# A nanobody against a Lotharella ribosomal protein domain

The target was an eL8/eL30/eS12/Gadd45 domain-containing ribosomal protein from Lotharella, possibly just one domain of it. The site combined an exposed strand edge, neighboring helices and the N-terminal loop, mixing hydrophobic side chains with many basic ones.

Target sequence: MVSKSASLKMSSALKKKIIMSINENIHKKKTIIGKKNVLKKLCDKKIDTIIACNNIPVYLKIQLRLYSKLYGVKLIEFDGDNIELAIACNLGFRVTVISILR

Starting binder, a 124-residue nanobody: QVQLVESGGGLVQAGGSLRLSCAASERISRYATIGWFRQAPGKEREFVAAIANFVDFTDYADSVKGRFTISRDNNKNTISLQMNSLKPEDTAVYYCAAARRILSPYSEKDFDHWGQGTQVTVSS

Computed backbone of the complex, before any changes:
Amino acid sequence: MVSKSASLKMSSALKKKIIMSINENIHKKKTIIGKKNVLKKLCDKKIDTIIACNNIPVYLKIQLRLYSKLYGVKLIEFDGDNIELAIACNLGFRVTVISILR
Amino acid sequence: QVQLVESGGGLVQAGGSLRLSCAASERISRYATIGWFRQAPGKEREFVAAIANFVDFTDYADSVKGRFTISRDNNKNTISLQMNSLKPEDTAVYYCAAARRILSPYSEKDFDHWGQGTQVTVSS
């Protein structure tokens, strides 16, 4: 069955820009990778942006949206799964959550 | 939380230009997406233009592409919309809006904060 609208997907141009920005910050050593590591650092108020893949559990999606509001942290709901995110960032392991430090 | 206040609306003849401004009560860099929506009489509010702050990416509705330019001034904490080659169909209340998430497509339900709106009227 045809989906409601292709306009509900993240645009190619935006997605490419997000990937480029993540890779720049990895090069600058301004990233924290992994759900547990990111959640630990939220209390330290050192996180500017969280990027989450699209195949995280619903409870985590809700939790990240809440934390984005509570801590004033930007949230990118990346239009790709944990494998696609890892490949885009040249990581040798699956990645669910990446954060960019202030 | 953030208060958004639009200004710069008014009456202009078709083919003319207007510049809208949106002042924010807190740092706009805290928001992943800031942009403009508009609502014409009897129609639903529709996306016009946005900046994805994290990546400094601008995006436009097809109907305004090439005519409208969104810009940001982090020092003055403002977002502007330069509207050129205005048409009567651009007549609407224009709203500034902010979201903590990067969104594409830009659905109004995903924006957390809204201004009061400013009227733009384009006469033929």

Numbering is sequential along each chain rather than by an antibody scheme. All structures and binding effects here are model predictions, and experiments might show something different. Each design was made from the reference, meaning the best design so far, and compared with it. Substitutions always refer to the binder.

## The strand edge and flanking helices

The first design made R100Y in CDR3. The arginine lay against target K69 and shared a backbone hydrogen bond with target L75. Computed binding went up sharply, and this design became the reference. The tyrosine kept those contacts and also reached target S68 and G72, while binder R30 gained hydrogen bonds to the backbone of target Y71 and G72. A neutral ring probably suited this lysine-bearing helix end better than another positive charge.

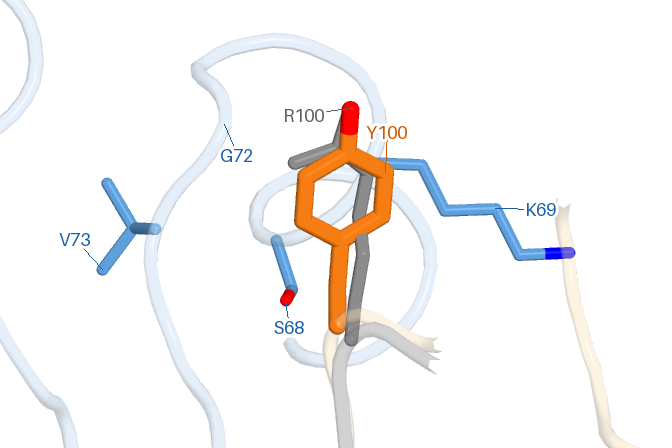
R100Y is shown beside target S68, K69, G72 and V73, with the old side chain gray, the new one orange and target residues blue. Only one of the repeated predictions is pictured each time, with dashes for its possible hydrogen bonds; the text goes by what most predictions agree on, which may be fewer bonds.

F57Y added a hydroxyl to a CDR2 ring that rested on target A13, L14 and K17. Predicted affinity was essentially unchanged, so the reference stayed. Tyrosine kept these contacts and added a hydrogen bond to target S11, which may only have repaid the cost of shedding water.

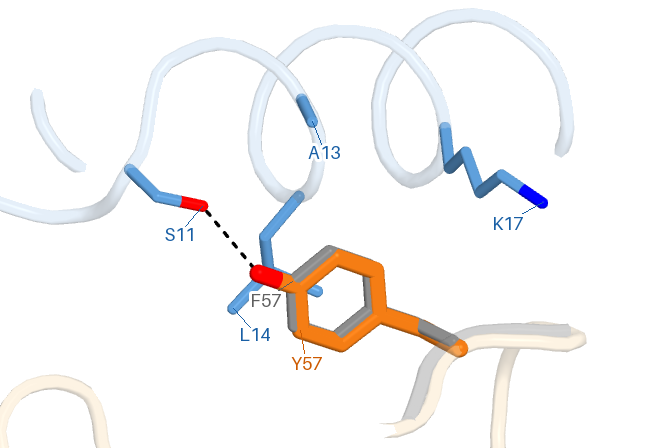
F57Y is shown near target S11, A13, L14 and K17.

In D56N+Y100G, the aspartate had only grazed target K17, whereas the tyrosine had covered target S68, K69 and G72. Computed binding fell steeply, and the pair was dropped. N56 made no lasting contact, G100 kept only the backbone bond to target L75, and binder R30 lost its hydrogen bonds to the target. Losing the ring was the likelier cause, though the substitutions were not separated.

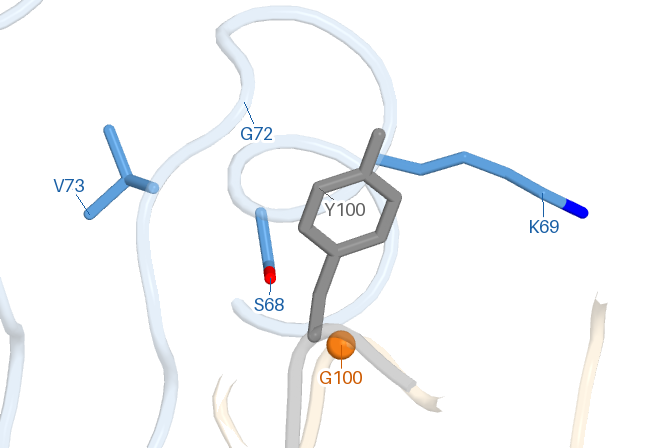
Y100G is shown with target S68, K69, G72 and V73.

R101T replaced a CDR3 arginine that formed a salt bridge with target E77 and leaned on target L75 and R65, despite the latter's like charge. Predicted affinity was lower, and the arginine stayed. Threonine touched L75 and E77 but lost the salt bridge and the R65 contact, suggesting that these outweighed any repulsion.

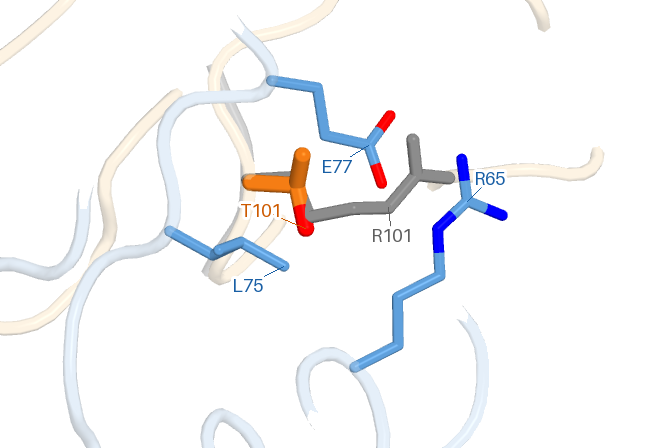
R101T is shown among target R65, L75 and E77.

## CDR3 and the target's N-terminal region

P105V exchanged a CDR3 proline that sat against target L8. Computed binding went up, making this the reference. Valine still touched L8, and binder I102 gained a contact with target I18. Removing proline's backbone constraint may have let the loop settle more closely.

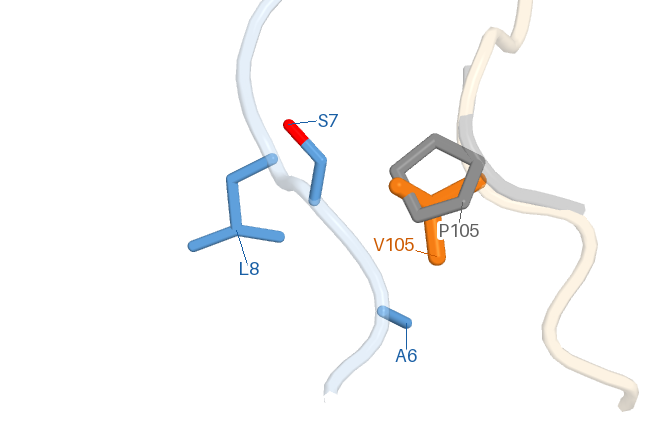
P105V is shown beside target A6, S7 and L8.

Y100R+I102F altered both residues that hydrogen-bonded to the backbone of target L75. The tyrosine also contacted target S68, K69 and G72, and the isoleucine nestled against target I18 and I76. Predicted affinity was far lower, and neither substitution was kept. The binder could not be placed reliably, so no new contacts could be read. Phenylalanine may have been too bulky, but the tyrosine was lost at the same time.

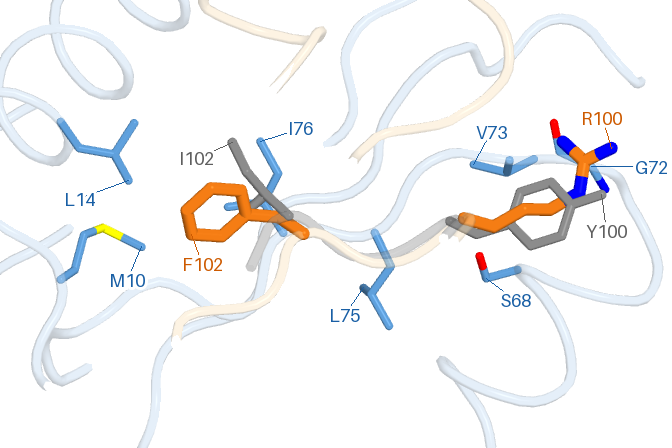
Y100R+I102F is shown with target M10, L14, S68, G72, V73, L75 and I76.

Y31K+S104D changed two lightly engaged residues: Y31 brushed target K74, and S104 skimmed target S7 through M10 and L14. Computed binding dropped sharply, leaving the reference in place. K31 remained marginal, and D104 only grazed target K9 and M10. Elsewhere, binder R30 lost contact with target G72, and binder F54 lost its backbone bond to target S21 and its contact with I22. Either new charge might have shifted the loops.

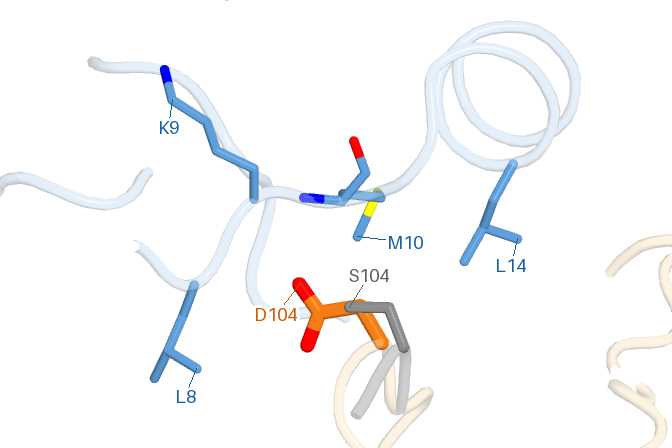
S104D is shown near target L8, K9, M10 and L14.

## CDR1, CDR2 and the rim of the site

R30N+A52L combined substitutions in CDR1 and CDR2. R30 had touched target G72 and hydrogen-bonded to the backbone of target Y71, while A52 had no consistent contact. Predicted affinity was higher, and both were carried into the reference. N30 kept only the G72 contact, and L52 reached target L14. Added hydrophobic contact could explain the gain, as could removing a positive charge near target R102.

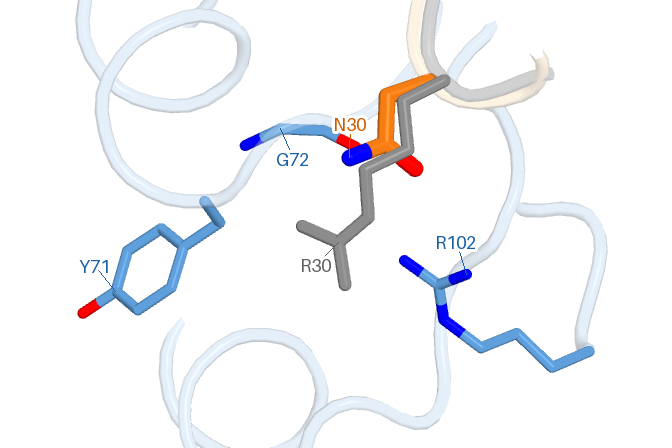
R30N is shown with target Y71, G72 and R102.

N53S shortened a CDR2 residue that made only a glancing contact with target K74. Computed binding held about level, and the reference was retained. Serine was equally peripheral, so this side chain probably contributed little.

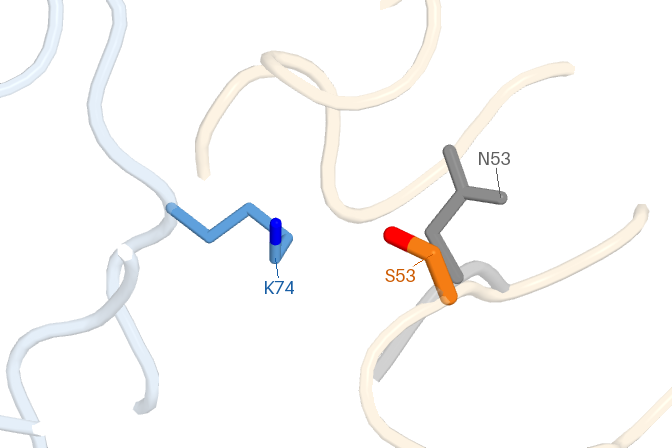
N53S is shown near target K74.

N30R+R101L replaced the asparagine at target G72 and the arginine that paired with target E77 and touched R65 and L75. Computed binding went down, and the design was set aside. R30 hydrogen-bonded to the backbone of target Y71 and G72 but sat near the like charge of target R102. L101 touched target L75 and E77 without a salt bridge. That loss echoed R101T, although either substitution could have contributed.

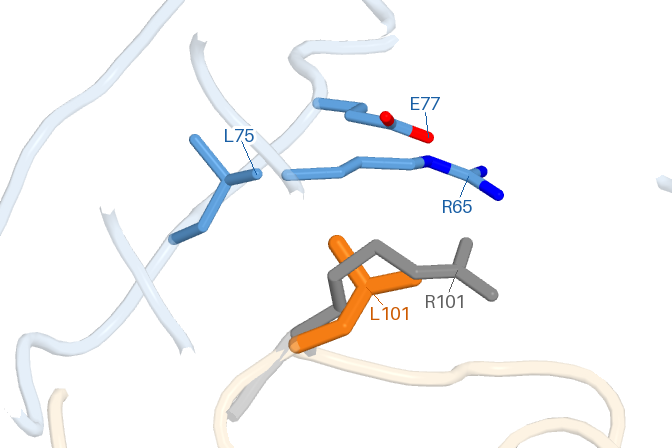
R101L is shown among target R65, L75 and E77.

S29T added a methyl group to a CDR1 residue whose backbone hydrogen-bonded to target K74. Predicted affinity hardly moved, so serine stayed. Threonine kept the bond, as expected for a backbone interaction. Binder D56 lost a backbone bond to target K17, and binder F57 lost contact with target L14, at no evident net cost.

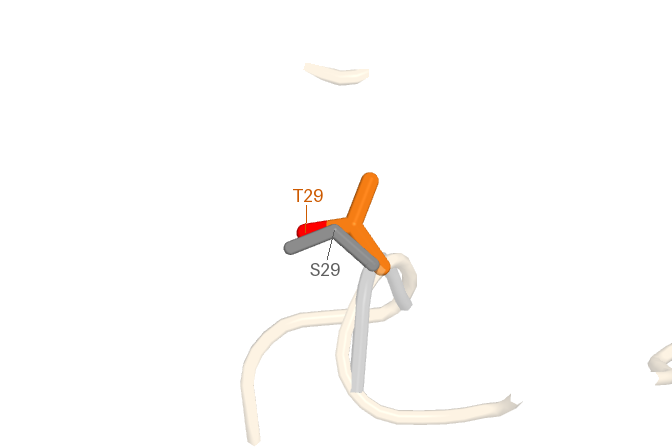
S29T is shown with no target residue close enough to be drawn.

F57R put a charged side chain where the ring rested on target L14 and K17. Computed binding was about the same, and the reference was unchanged. Arginine touched the same residues, probably through its aliphatic stem. Together with F57Y, this suggested a tolerant edge position.

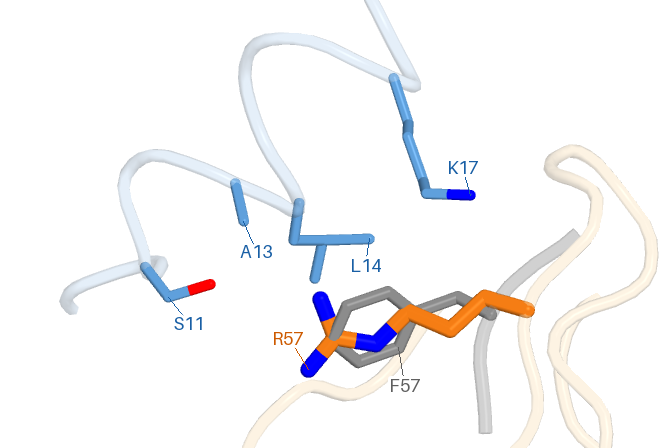
F57R is shown near target S11, A13, L14 and K17.

## The hydrophobic patch and adjoining strand

In F54R+D112P, the CDR2 phenylalanine had contacted target I18, S21, I22, T49, I76 and I100, with a backbone bond to S21. D112 in CDR3 had merely brushed target K69. Predicted affinity was much lower, and the pair was discarded. R54 made a salt bridge with target D48 and a hydrogen bond to T49, but of its other partners kept only I100. P112 made no stable contact, and the binder's hold on target K17 and I18 loosened. The polar gains probably could not replace the hydrophobic packing, though proline may also have distorted CDR3.

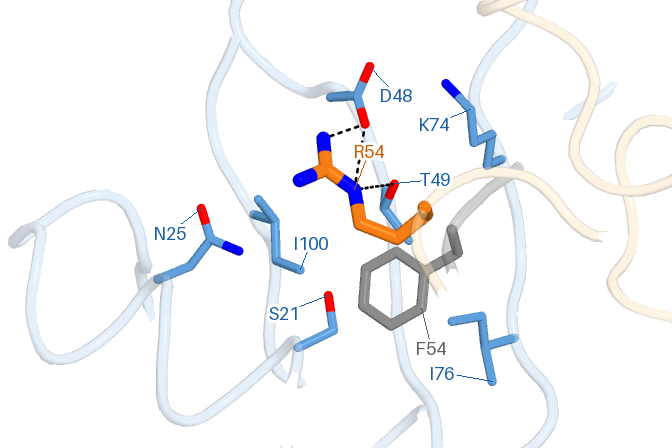
F54R is shown with target S21, N25, D48, T49, K74, I76 and I100.

Y100R, now alone, replaced the ring lying across target S68, K69 and G72. Computed binding went down by a wide margin, so tyrosine stayed. Arginine touched the same residues and kept the backbone bond to target L75, so the contacts alone did not explain the drop. Poorer fit or repulsion from K69 was plausible. This also meant that the earlier Y100R+I102F result could not be pinned on phenylalanine.

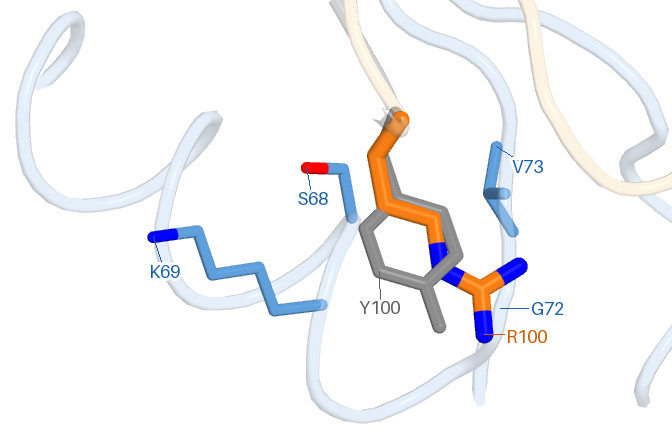
Y100R is shown beside target S68, K69, G72 and V73.

R101F put a ring in place of the arginine spanning target R65, L75 and E77. Predicted affinity was far lower, and arginine was retained. Phenylalanine touched R65 and L75 but not E77, while binder D56 and I102 lost their contacts with target K17 and I18, respectively. Every replacement at this position had removed the salt bridge, and the rigid ring may also have displaced the binder.

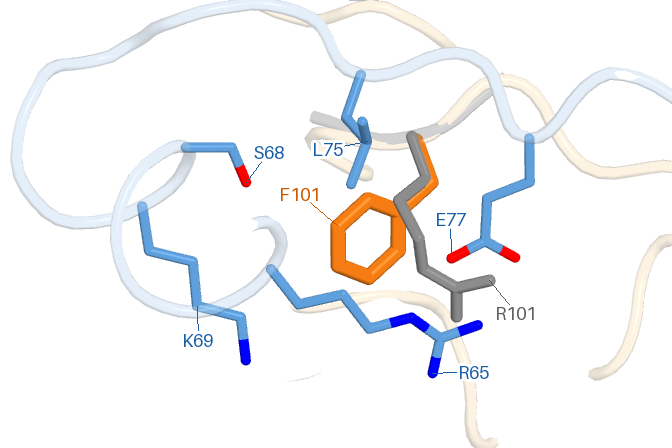
R101F is shown with target R65, S68, K69, L75 and E77.

F54L+D112I replaced the ring filling the patch around target I18, I22 and I76, along with the aspartate grazing target K69. Computed binding fell heavily, and the reference stood. L54 reached only target T49 and I100. I112 settled against target K69, while binder Y100 lost S68 and K69, and binder I102 lost target I18. Leucine may have underfilled the patch, or I112 may have crowded the tyrosine.

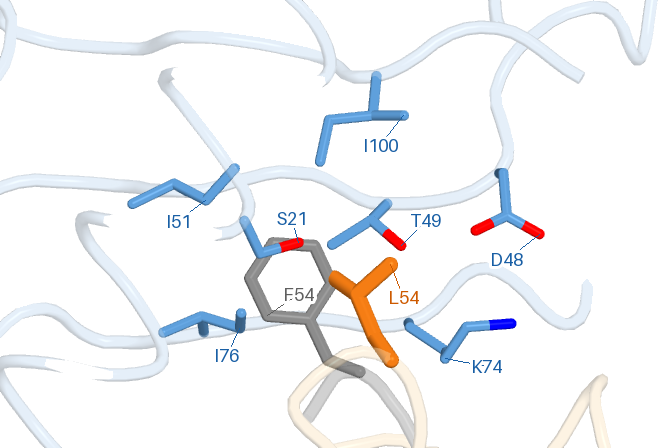
F54L is shown with target S21, D48, T49, I51, K74, I76 and I100.

## What the target wanted from a binder

The best design carried R30N+A52L+R100Y+P105V. Its predicted affinity was far higher than the start's, and its interface was modelled with confidence.

Final sequence: QVQLVESGGGLVQAGGSLRLSCAASERISNYATIGWFRQAPGKEREFVAAILNFVDFTDYADSVKGRFTISRDNNKNTISLQMNSLKPEDTAVYYCAAAYRILSVYSEKDFDHWGQGTQVTVSS

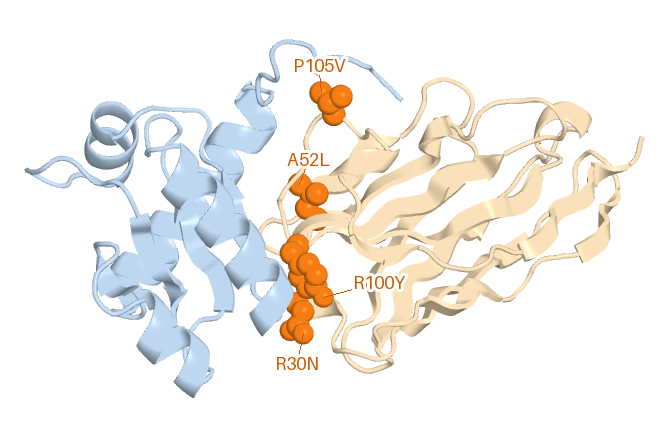
The final complex is shown with the target pale blue, the binder pale orange and side chains differing from the start as orange spheres.

The predictions favored a CDR3 anchored by backbone bonds from binder positions 100 and 102 to target L75. Position 100 did best with tyrosine across target S68, K69 and G72, and position 101 with arginine reaching target E77. Binder I102 supplied aliphatic contact with target I18 and I76, and valine outperformed proline beside target L8.

In CDR2, the predictions favored phenylalanine at position 54 in the hydrophobic patch, although it was only ever replaced together with binder D112. Leucine at 52 and neutral asparagine at 30 helped as a pair. Binder positions 29, 53 and 57 tolerated the substitutions tried.

The clearest things to avoid were arginine at binder position 100 and uncharged replacements at 101. Removing the ring at 54 or 100, or adding charges at 31 and 104 together, also accompanied large predicted losses, and extra polar bonds did not by themselves ensure higher computed affinity.